The target is a bacterial thioredoxin.

Target sequence: MSFITTYCSHCFTRNRLPVTHIDTSAKCGRCKALLFSQTPCLGKADNFDTLINSDIPVVVDFWASWCGPCQQFAPVFHEVAHELEPRMRFVKVDTEQQSTIAARYAIRSIPTLMVFKQGKLVNQINGSLPKSMFKQWLEQFMDV

Starting nanobody, numbered sequentially along the chain: EVQLVESGGGLVQAGGSLRLSCVASGITISRIFMAWYRQPPGNERDWVATILGDETNYADSVKGRFTVSRDNAKNTLYLQMNSLEPEDTATYYCWDEKNVIWGQGTLVTVSS

The two are predicted to dock like this:
């Protein structure tokens, strides 16, 4: 029996569930909301470690509201979150509001995409990708 | 259930003005991230402007000419477009990041 642990989209409580129960209908054991919202979560100082400490791979979009390329990419990131969650988890970090997180990962250019598994950075891209290439890049980190 | 409906597009001469409207239903737009994008004929969709609360941001190509605003009582997003140029010709879309939906678009044609 394979189990995974990941955060709830609504209350961020860690949930442990069988791999066979990972689908869009799964509910959080604590707050009873949908466990997987299929929308990006906002990464902040108080939840970021919880968000990246997930057995399901987490992609993080580091962005800022003034960043034109970030805004150009935003619909792609959100669409792919809707299509791929819960096979991936999707997080956005506003580097203007979350300077401690941006400093921790030495963010020097935006957008920057980082993939985490179990709290560890496993890959990154400085910049963004067209939708099809973004999905292709993410698939290499997913368990089928 | 959630729907965004753009209007206010049309034919206008260079240097003219238009105000676009995006009426939302099924959601309340007052505290969510809303944006305008545009798709020139034969090209990709480009970011125009974003609003969240009182914070607004604009693409460099439209700064000083376009203003995004919101009327919470009417649940409506606006784009005031002044000093229009032929390069502003596009279908304009509003976008709601919370529900990942687009409106149907409204065509703006700027003639020289």
């Amino acid at each position: 029996m394979s189990f995974i642990t990941t955060y709830c989209s609504h209350c961020f409580t860690r949930n442990r569930l069988p791999v066979t129960h990972i689908d869009t209908s799964a509910k959080c054991g604590r707050c009873k909301a949908l466990l997987f919202s299929q929308t990006p979560c906002l990464g902040k100082a108080d939840n970021f470690d919880t968000l990246i400490n997930s057995d399901i791979p987490v992609v993080v979009d580091f962005w800022a509201s003034w960043c034109g390329p970030c805004q150009q990419f935003a619909p792609v990131f959100h669409e792919v979150a809707h299509e791929l969650e819960p096979r991936m988890r999707f997080v956005k970090v506003d580097t203007e509001q979350q300077s401690t997180i941006a400093a921790r990962y030495a963010i020097r250019s935006i957008p920057t995409l980082m993939v985490f598994k179990q709290g560890k950075l496993v890959n990154q891209i400085n910049g963004s990708l067209p939708k099809s290439m973004f999905k292709q890049w993410l698939e290499q980190f997913m368990d089928v | 259930e959630v729907q965004l409906v753009e209007s206010g597009g049309g034919l206008v001469q260079a240097g003219g003005s238009l105000r676009l409207s995006c009426v939302a239903s099924g959601i309340t737009i007052s505290r969510i991230f809303m944006a305008w994008y545009r798709q020139p004929p034969g090209n990709e969709r480009d970011w125009v402007a974003t609003i969240l609360g009182d914070e607004t941001n604009y693409a460099d190509s439209v700064k000083g000419r376009f203003t995004v605003s919101r009327d919470n009582a009417k649940n409506t997003l606006y784009l005031q477009m002044n000093s229009l140029e032929p390069e502003d010709t596009a279908t304009y879309y509003c976008w709601d990041e919370k529900n990942v939906i687009w409106g149907q678009g409204t065509l703006v044609t700027v003639s020289s």

All structures and binding effects here are computed predictions, not measurements.

## Variant 1

Problem: How does F33W/E55V, in the binder's CDR1 and CDR2, compare with the starting sequence?

Solution: It is predicted to be advantageous and becomes the parent sequence. Binder Phe33 packs against target Trp63 and Gln71; tryptophan keeps both, reaches Ala74 and Lys92, and hydrogen-bonds to Gln71, as binder Thr50 now does too. Val55 only grazes target Ser65, giving up glutamate's hydrogen bond. The broader ring plausibly helps, but neither replacement is tested alone.

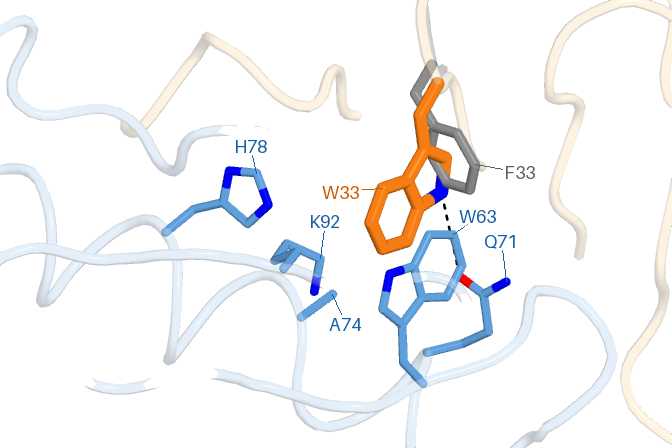
F33W beside target Trp63, Gln71, Ala74, His78 and Lys92, with the old side chain gray, the new one orange and target residues blue. In every panel, a dashed line is a polar contact in that particular model; the text follows the consensus of the predictions, so the two can differ.

## Variant 2

Problem: What does K98Y in CDR3 do?

Solution: This variant ranks higher, so Tyr98 joins Trp33 and Val55 in the parent sequence. Lysine and tyrosine alike only brush target Thr39, and binder Tyr37 stops packing against target Gln71. The contacts do not explain the gain.

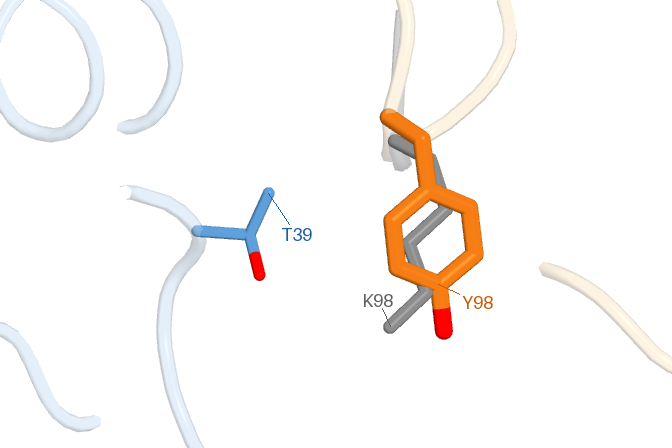
K98Y near target Thr39.

## Variant 3

Problem: How does L52M/W95H, in CDR2 and CDR3, fare?

Solution: It is far inferior by the score, and no reliable complex is predicted. In the parent, Leu52 rests on target Trp63, while Trp95 covers the target's helical Ala74, Pro75 and His78. Smaller, more polar histidine may cover that surface poorly, though flexible methionine could also be responsible.

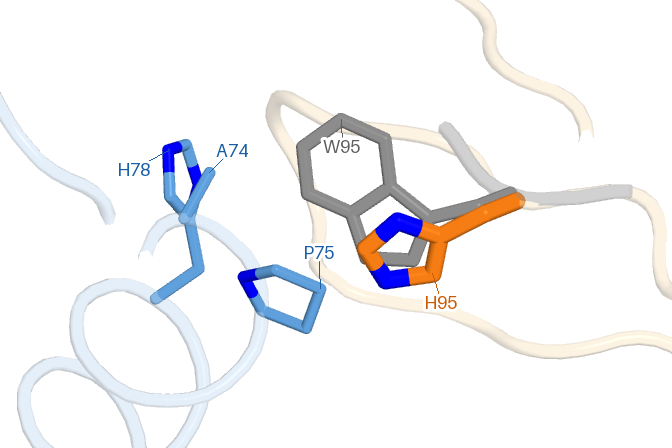
W95H overlaid on the parent's pose, with target Ala74, Pro75 and His78.

## Variant 4

Problem: What follows from E97K/V100L, both in CDR3?

Solution: The pair is predicted to be severely damaging, leaving the binder's placement uncertain. The parent's Glu97 makes a backbone hydrogen bond with target His78, and Val100 packs against target Glu79 and His82. Reversing a charge or lengthening the packed side chain might unsettle the loop; their effects cannot be separated.

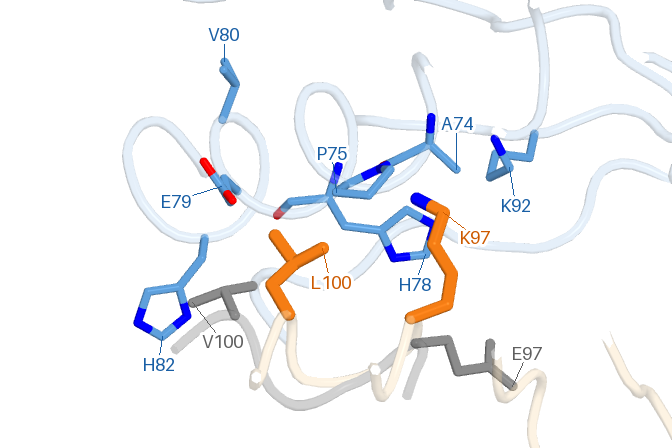
E97K/V100L overlaid on the parent's pose, near target His78, Glu79 and His82.

## Variant 5

Problem: Does W33L/V100K, in CDR1 and CDR3, improve on the parent sequence?

Solution: It ranks far lower, with no dependable binding geometry. In the current parent, Trp33 spans target Trp63, Ala74, His78 and Lys92, probably too wide a patch for leucine. Lysine at binder position 100 could in principle pair with target Glu79, but this combination shows no benefit.

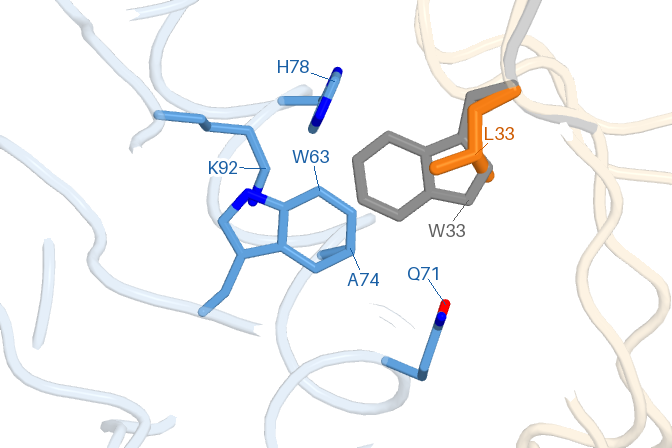
W33L overlaid on the parent's pose, with target Trp63, Ala74, His78 and Lys92.

## Variant 6

Problem: How does CDR3 respond to W95I/V100N?

Solution: Heavy damage is predicted, and the complex cannot be modelled with confidence. Isoleucine is hydrophobic but lacks tryptophan's flat face for target Ala74, Pro75 and His78. Asparagine puts a polar amide where valine meets target Glu79 and His82. Either could weaken the packing along this helix.

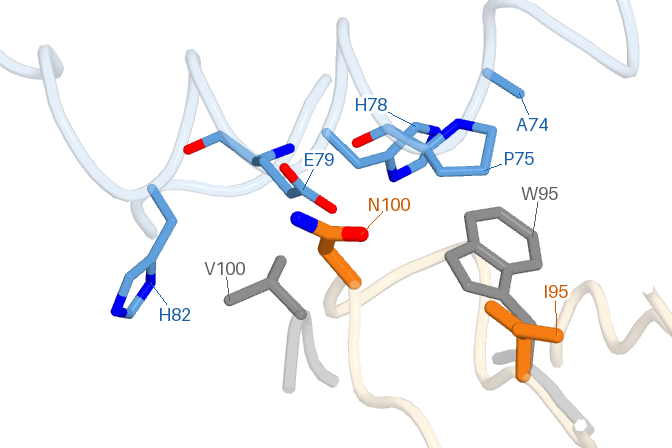
W95I/V100N overlaid on the parent's pose, with target Ala74, Pro75, His78, Glu79 and His82.

## Variant 7

Problem: What is the effect of W33Q/N57L, in CDR1 and CDR2?

Solution: By the score it is greatly inferior, and its placement is unreliable. Glutamine removes the ring lying against target Trp63. Binder Asn57 hydrogen-bonds to target Ser65 and packs against Ser65 and Trp66; leucine is similar in size, but its side chain cannot hydrogen-bond. Both losses may matter.

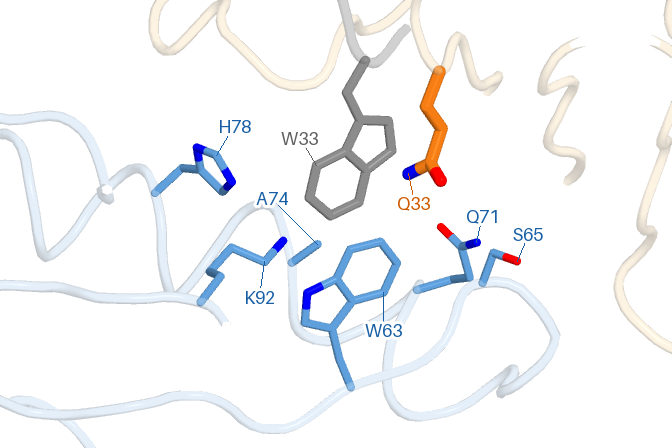
W33Q with target Trp63, Ala74, His78 and Lys92.

## Variant 8

Problem: What happens with V55N in CDR2?

Solution: It is predicted to be tolerated, ranking about level with the parent sequence, which is retained. Valine only grazes target Ser65, and asparagine makes no lasting contact, so there seems to be little direct interaction to lose.

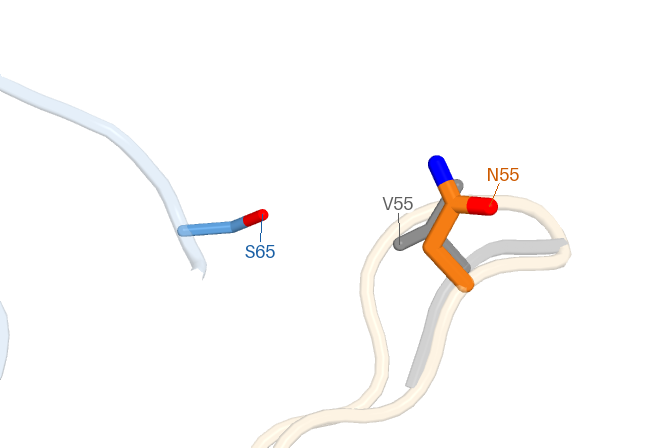
V55N near target Ser65.

## Variant 9

Problem: Where does the CDR3 pair E97G/V100K rank?

Solution: Far below the parent, with no trustworthy arrangement on the target. Glycine keeps the backbone atoms needed for a hydrogen bond to target His78, but may make the loop too flexible. Lysine again displaces compact Val100 from target Glu79 and His82, and the blame cannot be divided.

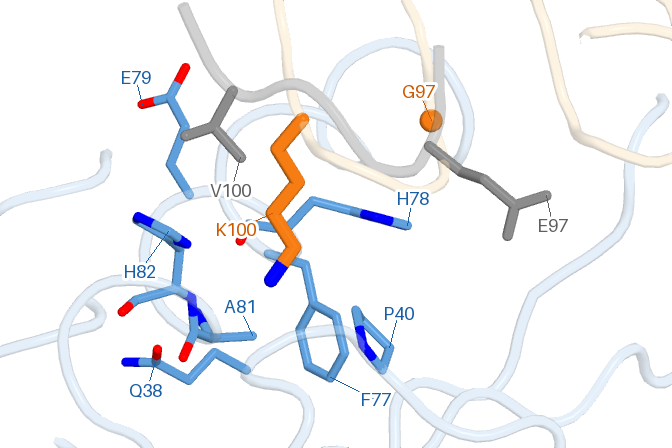
E97G/V100K overlaid on the parent's pose, near target His78, Glu79 and His82.

## Variant 10

Problem: What does T50S in CDR2 change?

Solution: The ranking hardly moves, and the parent keeps threonine. Serine preserves the hydrogen bond to target Gln71 but loses the packing against it. Elsewhere, binder Asp46 gains a hydrogen bond to target Gln72, while Trp33 loses contact with target Lys92. The hydroxyl appears sufficient without the methyl group.

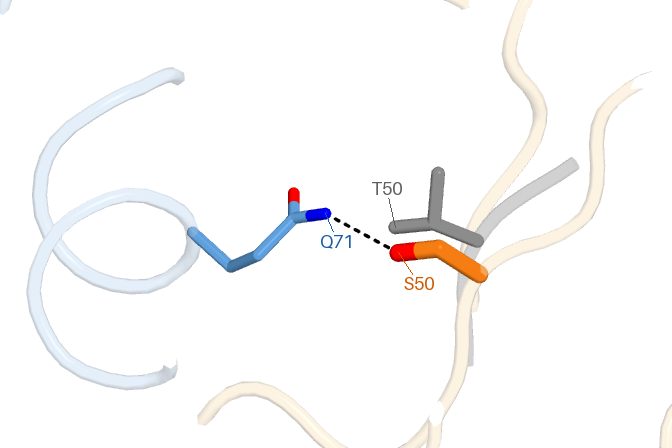
T50S beside target Gln71.

## Variant 11

Problem: How does N57A in CDR2 compare?

Solution: This single replacement is predicted to be strongly damaging. Asparagine's hydrogen bond to target Ser65 disappears, and its packing against Ser65 and Trp66 dwindles to a light touch. The amide therefore seems to anchor the binder to this target loop.

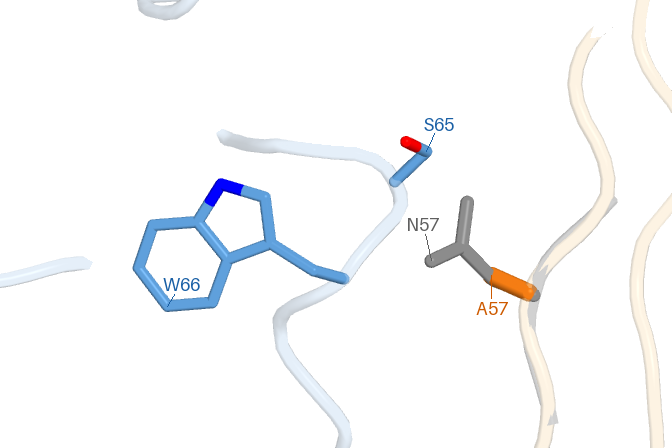
N57A beside target Ser65 and Trp66.

## Variant 12

Problem: What comes of N57D/Y98N, in CDR2 and CDR3?

Solution: The variant ranks much lower and yields no convincing complex. Aspartate retains asparagine's shape beside target Ser65 and Trp66, but adds a negative charge and loses the side chain's hydrogen-bond donor. That could be costly, although Y98N also removes the previously advantageous tyrosine near target Thr39.

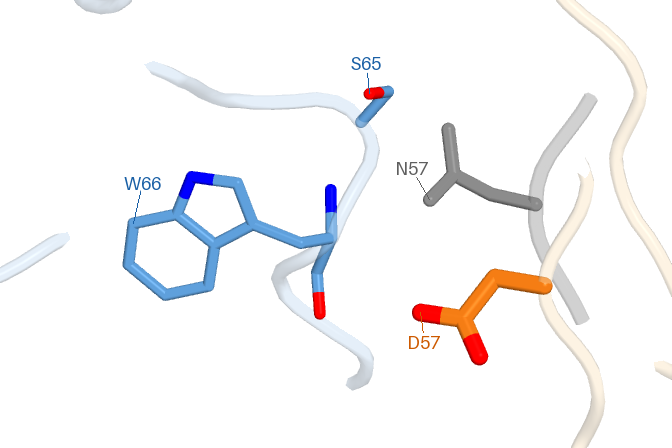
N57D beside target Ser65 and Trp66.

## Variant 13

Problem: How is V55L in CDR2 expected to perform?

Solution: It is much inferior by the score. Leucine loses valine's faint contact with target Ser65, but so does the tolerated asparagine, so contacts do not account for the drop. An effect of the bulkier hydrophobic group on loop shape is one possibility.

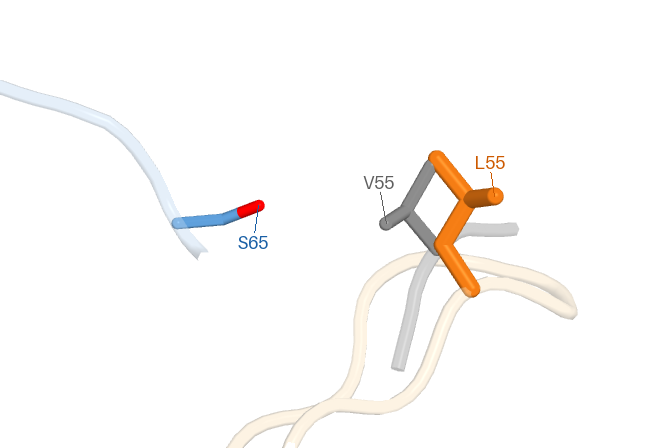
V55L near target Ser65.

## Variant 14

Problem: What is predicted for W33S/W95A, in CDR1 and CDR3?

Solution: A large loss, with the binder's position unresolved. The parent's tryptophans together cover target Trp63, Ala74, Pro75, His78 and Lys92. Serine and alanine are probably too small to fill that space, though their individual costs are unknown.

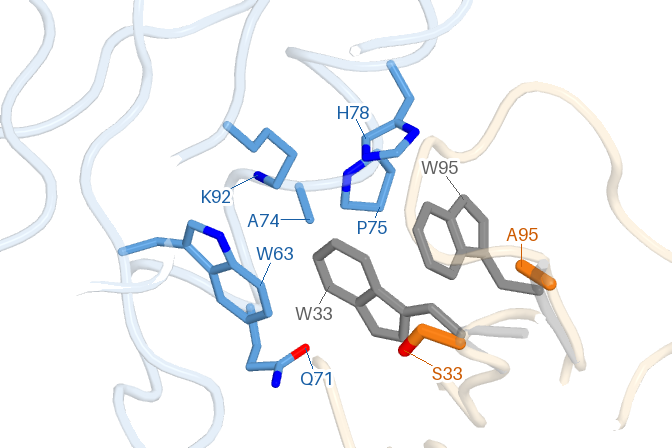
W33S/W95A overlaid on the parent's pose, with target Trp63, Ala74, Pro75, His78 and Lys92.

## Variant 15

Problem: How does L52F/Y98R, in CDR2 and CDR3, rank?

Solution: It ranks lower, so the parent sequence stands. Phenylalanine fails to maintain leucine's packing against target Trp63, perhaps because a rigid ring fits poorly there. Arginine, like tyrosine, only skims target Thr39. Either replacement may contribute.

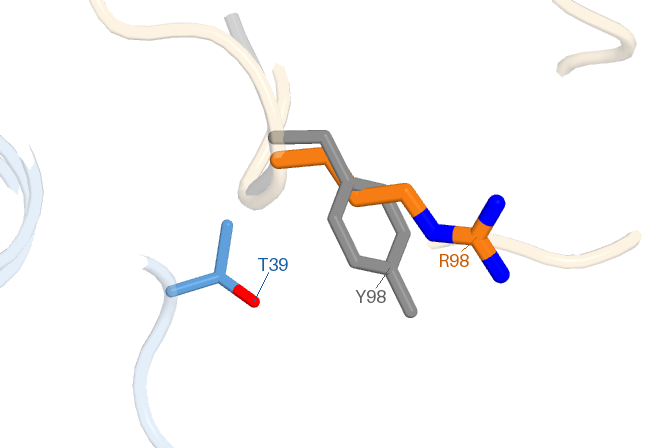
Y98R near target Thr39.

## What the target favors

The best design is variant 2, carrying F33W/E55V/K98Y. It ranks far above the start and has a confidently predicted interface.

Final sequence: EVQLVESGGGLVQAGGSLRLSCVASGITISRIWMAWYRQPPGNERDWVATILGDVTNYADSVKGRFTVSRDNAKNTLYLQMNSLEPEDTATYYCWDEYNVIWGQGTLVTVSS

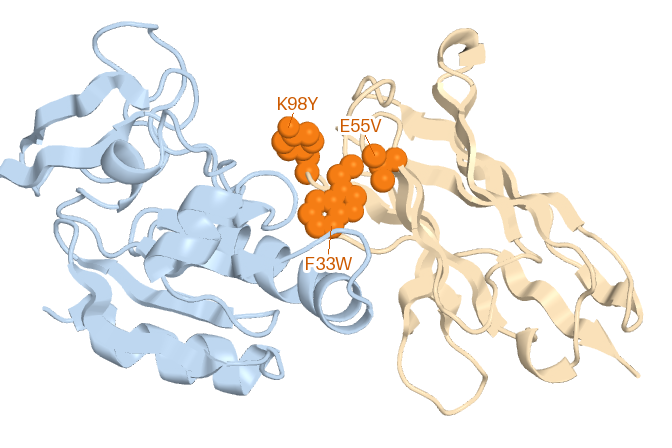
The final complex, with the target pale blue, the binder pale orange and side chains that differ from the start as orange spheres.

The predictions favor broad aromatic side chains at binder positions 33 and 95, covering target Trp63, Lys92 and the helix face of Ala74, Pro75 and His78. They also favor a neutral amide at 57 for target Ser65 and Trp66, and a small hydroxyl side chain at 50 for Gln71. Valine or asparagine suits position 55, and tyrosine is preferred to lysine at 98.

The binder's framework also contributes, though it is never varied: Tyr37, Arg45 and Trp47 hydrogen-bond with target Gln71 or Gln72, while Trp102 packs against Pro75 and hydrogen-bonds to Glu79.

The clearest replacements to avoid are N57A and V55L, each strongly damaging alone in the predictions. Every variant that replaces binder Trp33, Leu52, Trp95, Glu97 or Val100 also ranks lower. Keeping those residues is the favored choice, although the evidence comes only from paired replacements.